# Changing a minibinder against ribonuclease VapC

Target, ribonuclease VapC: MMLLDTHIWIRWLSGKSLPRTILSLVETTDPLAISAISCWELVLLSKRNRIKLPLPADEWIERGTMAVGIQCLPLDERILVLAASLSEHHRDPADRMIIATAIAYDAELISFDAIFSDYATSSGLKLIA

Starting binder: DRIELIKEIIKKLEELFEKLLKRVNSNAEARLFLIIVFKQFLKRIIRLLGRELGISEEEQEELAEEVDEKYDERIEEIKRD

Here is the predicted structure of the unmutated complex.
């Protein structure tokens, strides 16, 4: 299973450029997923004018998950406890929940953010950069 | 024959998508997003069906490139709008 961080997911489905290796992985890997927290991040990015959505957020999310055939992995008590317990390399709650989701599902996280590599050494996060 | 089956499934999916797309009015940004999502869906379906039916990775890539060629031209056309 591969897990996309929020920005990879949005760039991919907005038709923005991705490195060829990352694009190949998202087009060919099954199962492919996002964390439910990425849906929350999408809404916040839109509300803060950091992205512009061409559809209402709930419709964009439906198209960006079920309609493209990727999973939206839920947050549960185990993931929330794990996210809160991670080492203090990175403090963003949403990113910590994405990391915790990847660890809980034994998924490979696809992300450009180099800060996540600290969790590869400290917490066993499988990272594709 | 197996490739023909995949192409037939893609054609039916394209027919359904065109009906959906006609229901979206002339909002170019929404149409662009829906076409991008559908392109990616087709490319992922080609890989899923290709593995299930046992066609080679090269054959899967050829089908995916045909999808790219068709829908990338359409995407660029909308962006010039």
């Amino acid at each position: 299973m591969m897990l996309l961080d929020t920005h990879i997911w949005i760039r991919w489905l907005s038709g923005k450029s991705l490195p060829r290796t990352i694009l190949s992985l998202v087009e060919t890997t099954d199962p492919l997923a996002i964390s439910a927290i990425s849906c929350w991040e999408l809404v916040l990015l839109s509300k803060r004018n950091r992205i512009k959505l061409p559809l209402p957020a709930d419709e964009w999310i439906e198209r960006g998950t079920m309609a493209v055939g990727i999973q939206c992995l839920p947050l549960d008590e185990r993931i929330l406890v794990l996210a809160a317990s991670l080492s203090e390399h990175h403090r963003d709650p949403a990113d910590r929940m994405i990391i915790a989701t990847a660890i809980a599902y034994d998924a490979e996280l696809i992300s450009f953010d180099a800060i996540f590599s600290d969790y590869a050494t400290s917490s066993g996060l499988k990272l594709i950069a | 024959d197996r490739i023909e089956l995949i192409k037939e499934i893609i054609k039916k999916l394209e027919e359904l998508f065109e009906k959906l797309l006609k229901r979206v009015n002339s909002n170019a940004e929404a149409r662009l997003f829906l076409i991008i999502v559908f392109k990616q869906f087709l490319k992922r379906i080609i890989r899923l069906l290709g593995r299930e039916l046992g066609i080679s990775e090269e054959e899967q890539e050829e089908l995916a490139e045909e999808v790219d060629e068709k829908y990338d031209e359409r995407i660029e056309e909308i962006k010039r709008d």

All structures and outcomes described here are a model's predictions, plausible but never verified by measurement.

## Step 1: Phe41Ala and Arg51Lys

In the binder's second helix, Phe41 rested on target Val68, and Arg51 hydrogen-bonded to the backbone of target Thr28. The variant came out ahead in the prediction and became the parent sequence, the basis for further changes until another ranked better.

Ala41 still reached target Val68, while Lys51 had no lasting partner. Binder Gln40 and Arg44 gained hydrogen bonds to the target backbone at Trp12 and Val68, respectively, though Gln40 lost one to target Glu27. Less bulk may have let the helix settle closer, but neither change was tested alone.

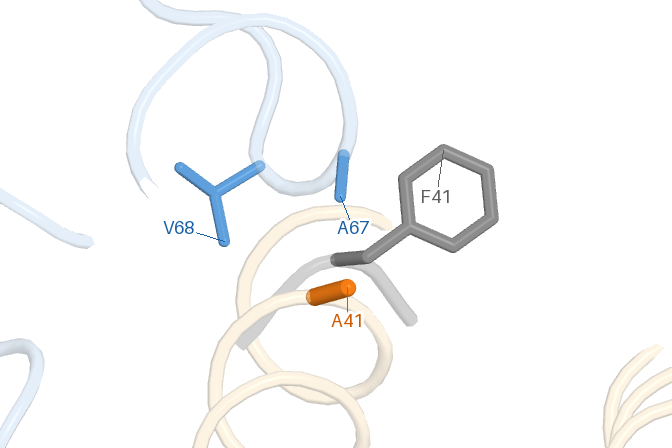
Phe41Ala, with the old side chain in gray, the new one in orange, and target Ala67 and Val68 in blue. Dashes in these pictures mark polar contacts in a single prediction; only those that persist from model to model count as bonds in the text.

## Step 2: Glu29Tyr and Leu48Asn

Near opposite ends of that helix, Glu29 grazed target Pro54, and Leu48 lay against target Thr28 and Asp30. The predicted effect was negative.

Tyr29 reached target Lys52, Leu53 and Pro54, but Asn48 made no steady contact and binder Ala30 left target Leu55. The lost packing probably outweighed the gain.

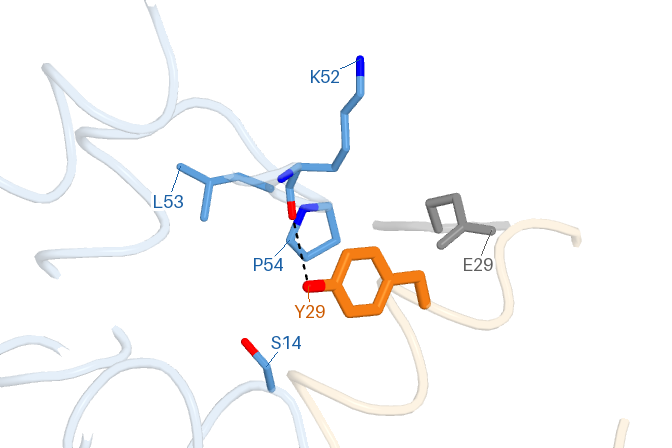
Glu29Tyr beside target Lys52, Leu53 and Pro54.

## Step 3: Glu8Ser, Asn27Gly and Ala30Val

Glu8, in the first helix, had no target partner, loop residue Asn27 brushed target Pro54, and Ala30 sat on target Leu55. This variant ranked worse than the parent sequence.

Val30 touched both target residues and Gly27 neither, while binder Gln40 traded its bond to target Trp12 for one to Glu27. A looser loop or the branched valine may have nudged the helix.

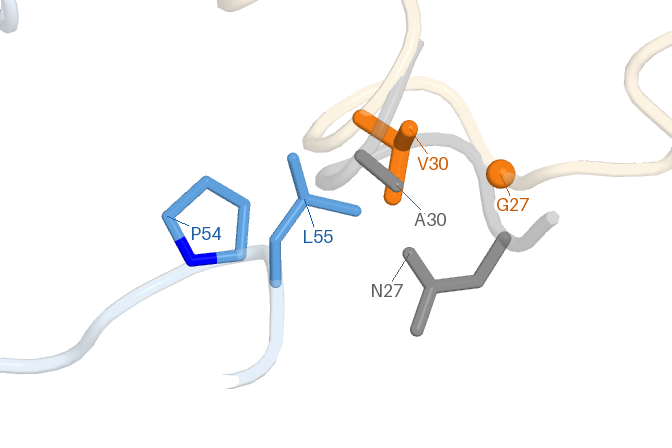
Ala30Val and Asn27Gly near target Pro54 and Leu55.

## Step 4: Arg2Pro, Gln40Asn and Arg47Tyr

Arg2 lay outside the interface, Gln40 bonded to the backbone of target Trp12, and Arg47 touched target Thr28 and formed a salt bridge with Glu27. Predicted binding was essentially unchanged, so the parent sequence stayed.

Asn40 still hydrogen-bonded to target Trp12, and Tyr47 leaned on the arginine's former partners. Ring packing may have offset the lost salt bridge.

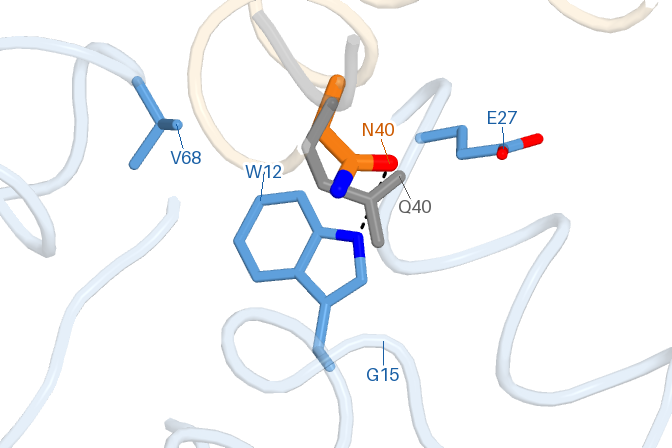
Gln40Asn among target Trp12, Gly15, Glu27 and Val68.

## Step 5: Phe33Ser, Ala41Tyr and Arg44Tyr

Phe33 nestled among target Leu13, Pro54, Leu55, Trp60 and Arg63, and Ala41 met target Val68. Arg44 paired with target Asp30 and bonded to the target backbone at Val26, Thr29 and Val68. The variant was predicted to bind far more weakly.

No reliable arrangement of the complex emerged. Removing a hydrophobic anchor, dismantling a polar network and crowding position 41 could each have contributed.

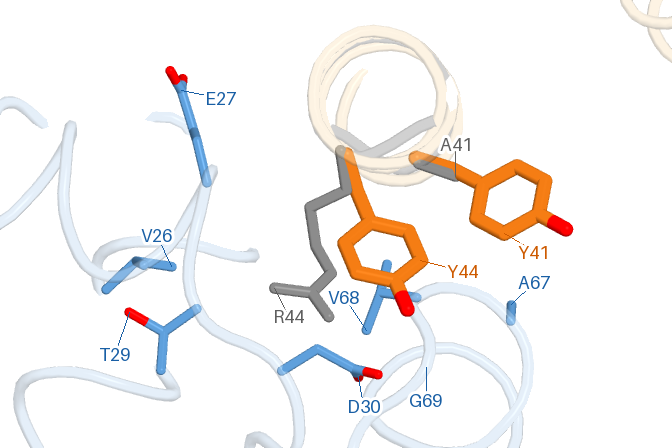
Arg44Tyr and Ala41Tyr, laid onto the parent sequence's pose, near target Val26, Thr29, Asp30 and Val68.

## Step 6: Ala30Glu, Ala41Ser and Lys43His

Ala30 and Ala41 touched target Leu55 and Val68, respectively, and Lys43 formed a salt bridge with target Glu27. These changes were predicted to weaken binding.

All kept their partners, but His43 offered a hydrogen bond in place of the salt bridge. Histidine is mostly uncharged, so lost attraction was one likely cost, and polar serine beside a valine perhaps another.

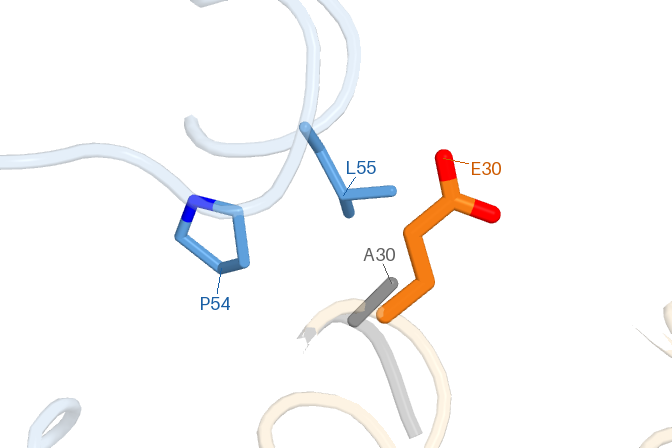
Ala30Glu beside target Pro54 and Leu55.

## Step 7: Gln40Leu, Ala41Trp and Arg47Ser

Gln40 held the backbone of target Trp12, Ala41 faced target Val68, and Arg47 paired with target Glu27. The result fell far behind in the prediction.

The binder could not be placed with confidence. Tryptophan may have been too large even where phenylalanine once fitted, and leucine's side chain cannot form hydrogen bonds.

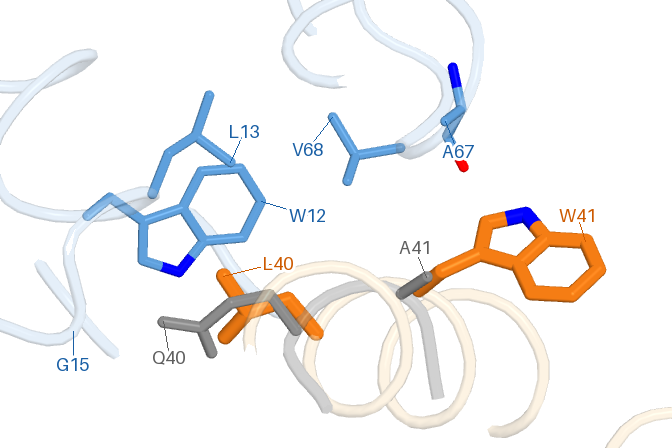
Gln40Leu and Ala41Trp near target Trp12, Leu13, Ala67 and Val68.

## Step 8: Glu29Tyr, Ile36Tyr and Gln40Ile

Glu29 skimmed target Pro54, Ile36 rested on target Ser14, and Gln40 bonded to target Trp12. The combination ranked worse.

Tyr29 and Tyr36 bonded to the target backbone at Lys52 and Trp12, respectively, and Ile40 made only packing contacts. Binder Ala30 again left target Leu55. The new bonds apparently failed to repay the losses.

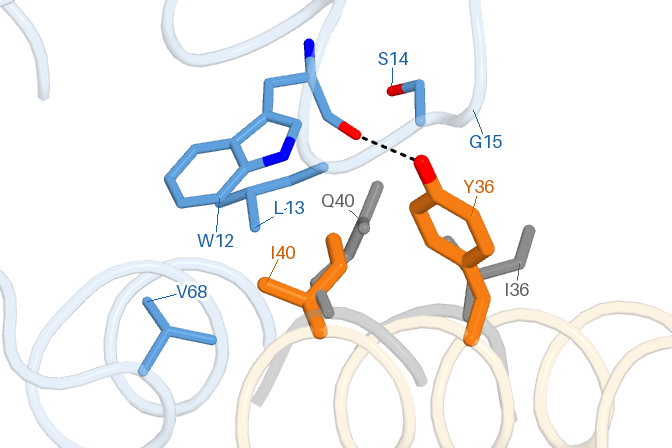
Ile36Tyr and Gln40Ile near target Trp12, Leu13, Gly15 and Val68.

## Step 9: Asn27Tyr, Val37Arg and Lys43Tyr

Asn27 lightly touched target Pro54, Val37 lay against target Arg63, and Lys43 paired with target Glu27. The predicted effect was strongly negative.

With no dependable structure, the cause was uncertain. Arg37 would bring bulk and positive charge near target Arg63, and Tyr43 could not preserve the salt bridge.

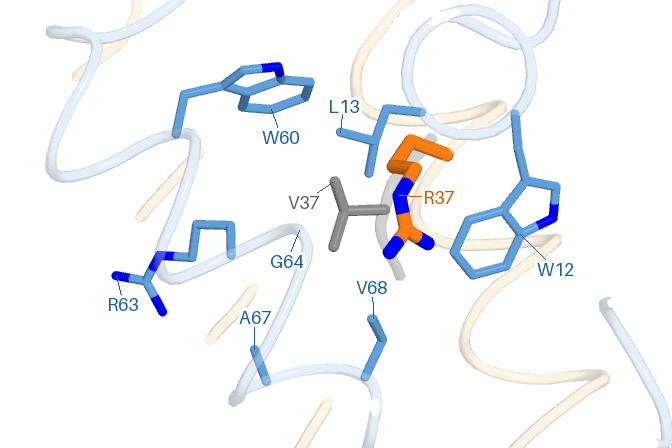
Val37Arg among target Trp60, Arg63, Ala67 and Val68.

## Step 10: Glu29Leu, Lys43Tyr and Arg47Lys

Glu29 sat at the edge of target Pro54, while Lys43 and Arg47 both formed salt bridges with target Glu27. This variant ranked far worse.

Its position on the target was unresolved. Disturbing both partners of target Glu27 was a plausible cause, although lysine retained the charge at position 47.

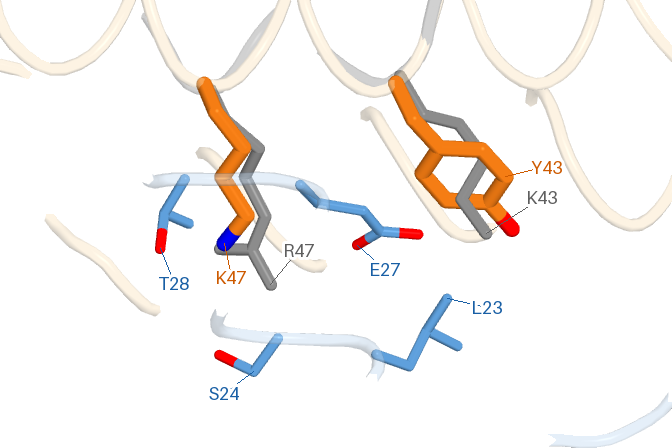
Arg47Lys and Lys43Tyr, laid onto the parent sequence's pose, near target Glu27 and Thr28.

## Step 11: Ala30Lys and Ile36Val

Ala30 contacted target Leu55, and Ile36 target Ser14. The predicted effect was neutral, and neither change was kept.

Lys30 still lay against target Leu55, presumably through its hydrocarbon stem. Val36 only grazed the target, and binder Phe33 lost target Leu13, suggesting some tolerance along this edge.

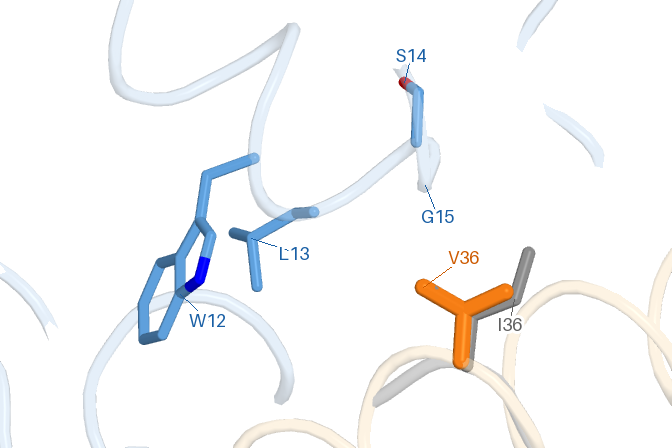
Ile36Val beside target Trp12, Leu13, Ser14 and Gly15.

## Step 12: Gln40Ala, Arg47Glu and Leu48Phe

Gln40 bonded to target Trp12, Arg47 paired with target Glu27, and Leu48 covered target Thr28 and Asp30. Much weaker binding was predicted.

The binder shifted, leaving Ala40 on target Val68, Glu47 near target Asp30, and Phe48 without a steady partner. Repulsion between the acids and the missing hydrogen bond probably both mattered.

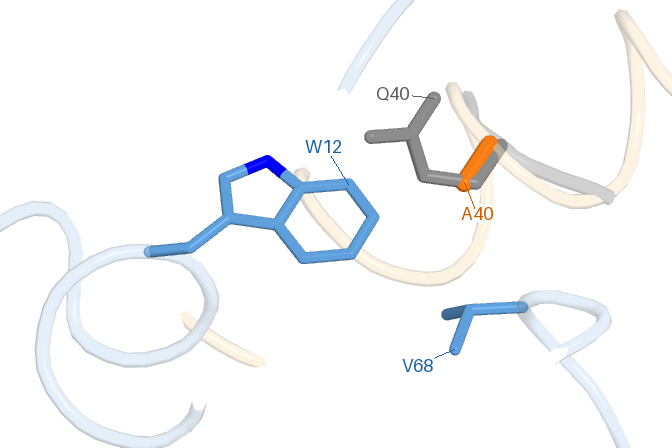
Gln40Ala near target Trp12 and Val68, with the old binder laid onto the new pose.

## Step 13: Leu20Val and Glu29Phe

Leu20, in the first helix, just reached target Arg63, as Glu29 did target Pro54. The variant ranked about level and was not carried forward.

Val20 remained marginal. Phe29 spread over target Lys52, Leu53 and Pro54, but binder Ala30 lost target Leu55, so gains and losses may have cancelled.

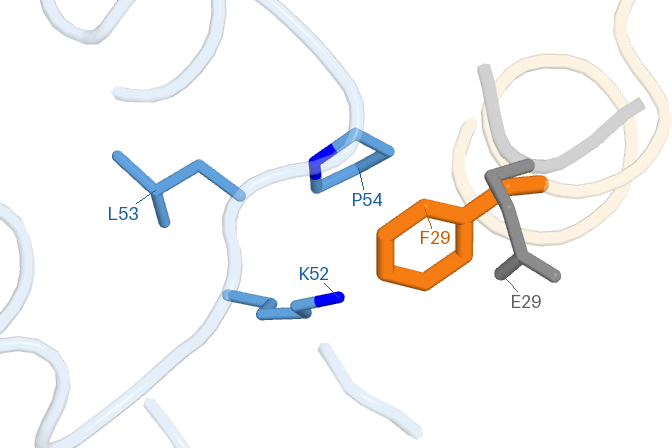
Glu29Phe beside target Lys52, Leu53 and Pro54.

## Step 14: Arg47Tyr, Glu59Asp and Asp81Gln

Arg47 lay against target Glu27 and Thr28, forming a salt bridge with the former. Binder Glu59, in the third helix, and the terminal Asp81 had no steady target contact. Predicted to bind more tightly, this variant became the new parent sequence.

Tyr47 kept the packing without the salt bridge, while Asp59 and Gln81 stayed off the interface. The ring may have suited this surface, but it was also part of the neutral step 4, so the contacts did not fully explain the gain.

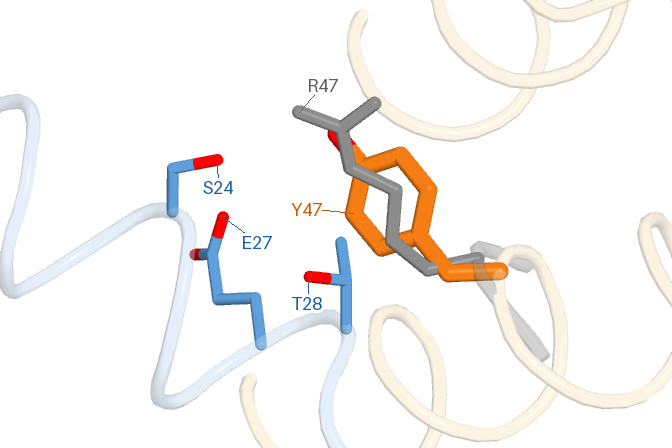
Arg47Tyr beside target Ser24, Glu27 and Thr28.

## Step 15: Glu29Asp, Gln40Asn and Ile55Val

In the new parent sequence, Glu29 formed a salt bridge with target Lys52, Gln40 bonded to target Trp12, and binder loop residue Ile55 had no target partner. The ranking hardly moved, and the changes were dropped.

Asp29 lost the salt bridge, which therefore seemed dispensable. Asn40 preserved the backbone hydrogen bond, suggesting that either amide could serve.

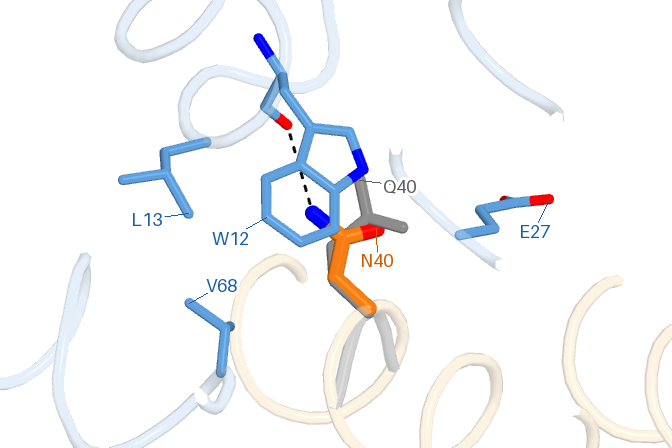
Gln40Asn among target Trp12, Leu13, Glu27 and Val68.

## Step 16: Phe33Ala and Ala41Ser

Phe33 filled the largely hydrophobic patch around target Trp60, and Ala41 touched target Val68. The pair came out far behind in the prediction.

Ala33 retained only target Pro54, Ser41 made glancing contacts, and nearby packing rearranged. Losing the ring was the likeliest cause, though serine may have added to the cost.

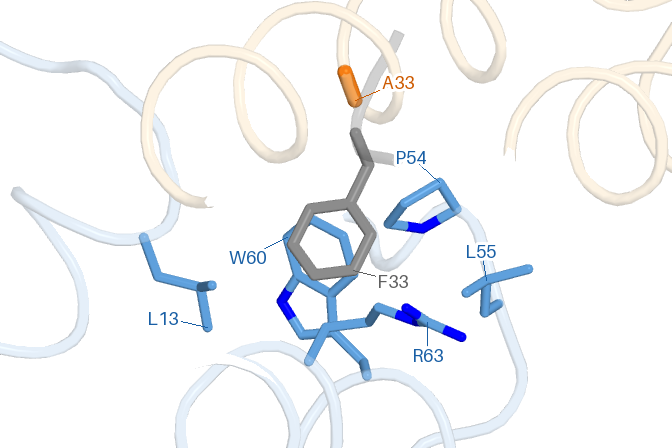
Phe33Ala among target Leu13, Pro54, Leu55, Trp60 and Arg63.

## Step 17: Glu29Met, Leu34Phe and Gln40Met

Glu29 paired with target Lys52, Leu34 rested on target Arg63, and Gln40 bonded to target Trp12. Together the changes were predicted to weaken binding.

Both polar interactions vanished. Phe34 added target Leu55, but binder Ala30, Val37 and Ala41 lost their packing. The larger ring may have lifted the helix, with no amide at position 40 to hold it.

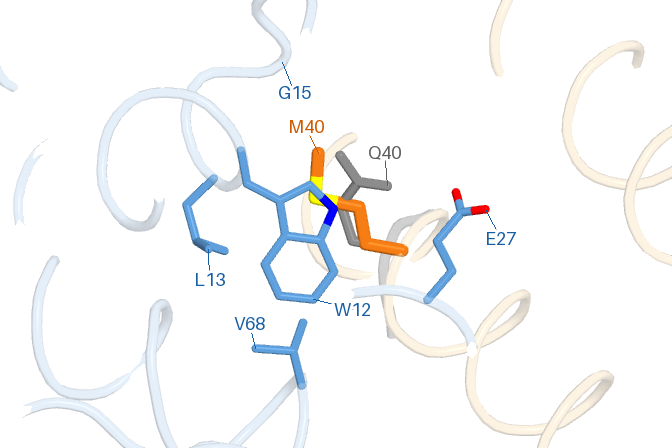
Gln40Met near target Trp12, Leu13 and Val68.

## Step 18: Glu29Asp, Ala41Gly and Lys43Arg

Glu29 and Lys43 formed salt bridges with target Lys52 and Glu27, respectively, and Ala41 met target Val68. The prediction was about even, leaving the parent sequence in place.

Asp29 and Gly41 only brushed the target, while Arg43 maintained the bridge to target Glu27. Positive charge there seemed to matter more than which residue supplied it.

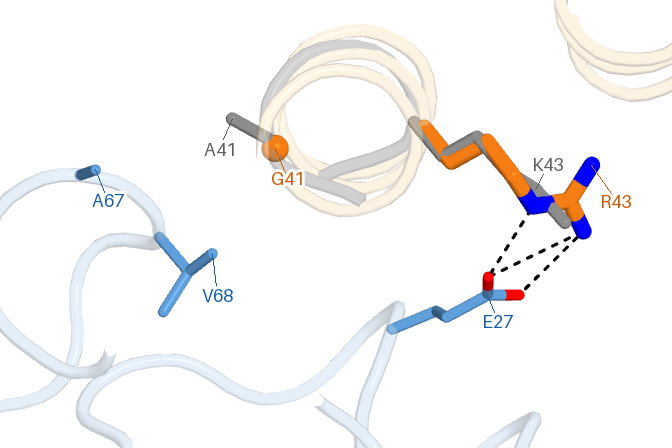
Lys43Arg and Ala41Gly near target Glu27, Ala67 and Val68.

## Step 19: Phe33Leu and Lys43Glu

Phe33 occupied the patch around target Trp60, and Lys43 paired with target Glu27. The variant ranked far worse.

The binder moved, with Leu33 touching target Ser14, Pro54 and Trp60 but missing Leu13, Leu55 and Arg63. Glu43 sat near the like-charged target Glu27. A smaller anchor and charge repulsion probably acted together.

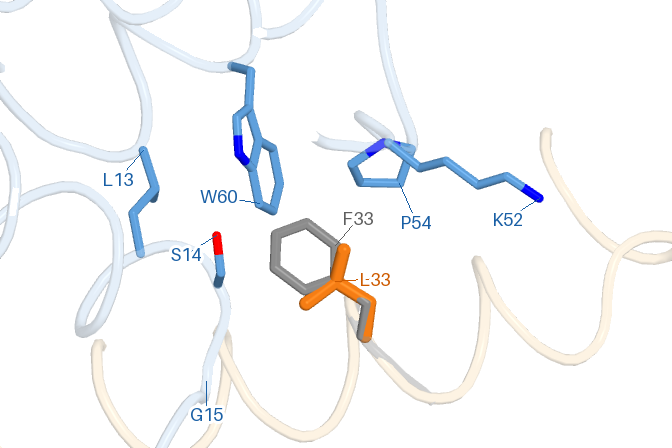
Phe33Leu near target Leu13, Ser14, Pro54 and Trp60, with the old binder laid onto the new pose.

## The final design

The best design came from step 14 and carried Phe41Ala, Arg47Tyr, Arg51Lys, Glu59Asp and Asp81Gln. It ranked far better than the start, and its interface was predicted with confidence.

Final binder: DRIELIKEIIKKLEELFEKLLKRVNSNAEARLFLIIVFKQALKRIIYLLGKELGISEEDQEELAEEVDEKYDERIEEIKRQ

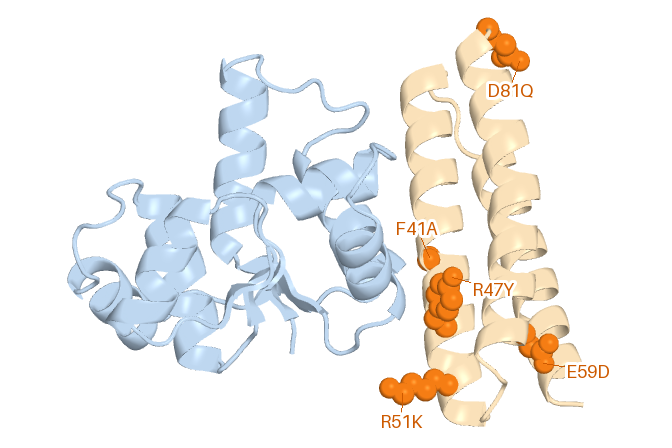
The final complex, with the target in pale blue, the binder in pale orange, and side chains that differ from the start as orange spheres.

## What VapC wants from a binder

The predictions favored an interface carried by the binder's second helix, although changes always came in groups and individual roles remain inferences. Its apparent anchors were Phe33, an aromatic ring among target Leu13, Pro54, Leu55, Trp60 and Arg63, and Arg44, which engaged target Asp30 and the target backbone.

Between them, the favored binder residues were an amide at 40 to bond with target Trp12, a small side chain at 41 against target Val68, and lysine or arginine at 43 for target Glu27. Tyrosine or arginine at 47 and leucine at 48 covered the region around target Thr28, while Leu34 and Val37 lay against target Arg63.

The predictions argued against shrinking binder Phe33, replacing Arg44, or putting arginine at 37, hydrophobic residues at 40 or large rings at 41. Acids at 43 or 47, facing the target's own acids, also accompanied large predicted losses, and extra aromatic contacts at position 29 never came with a better ranking.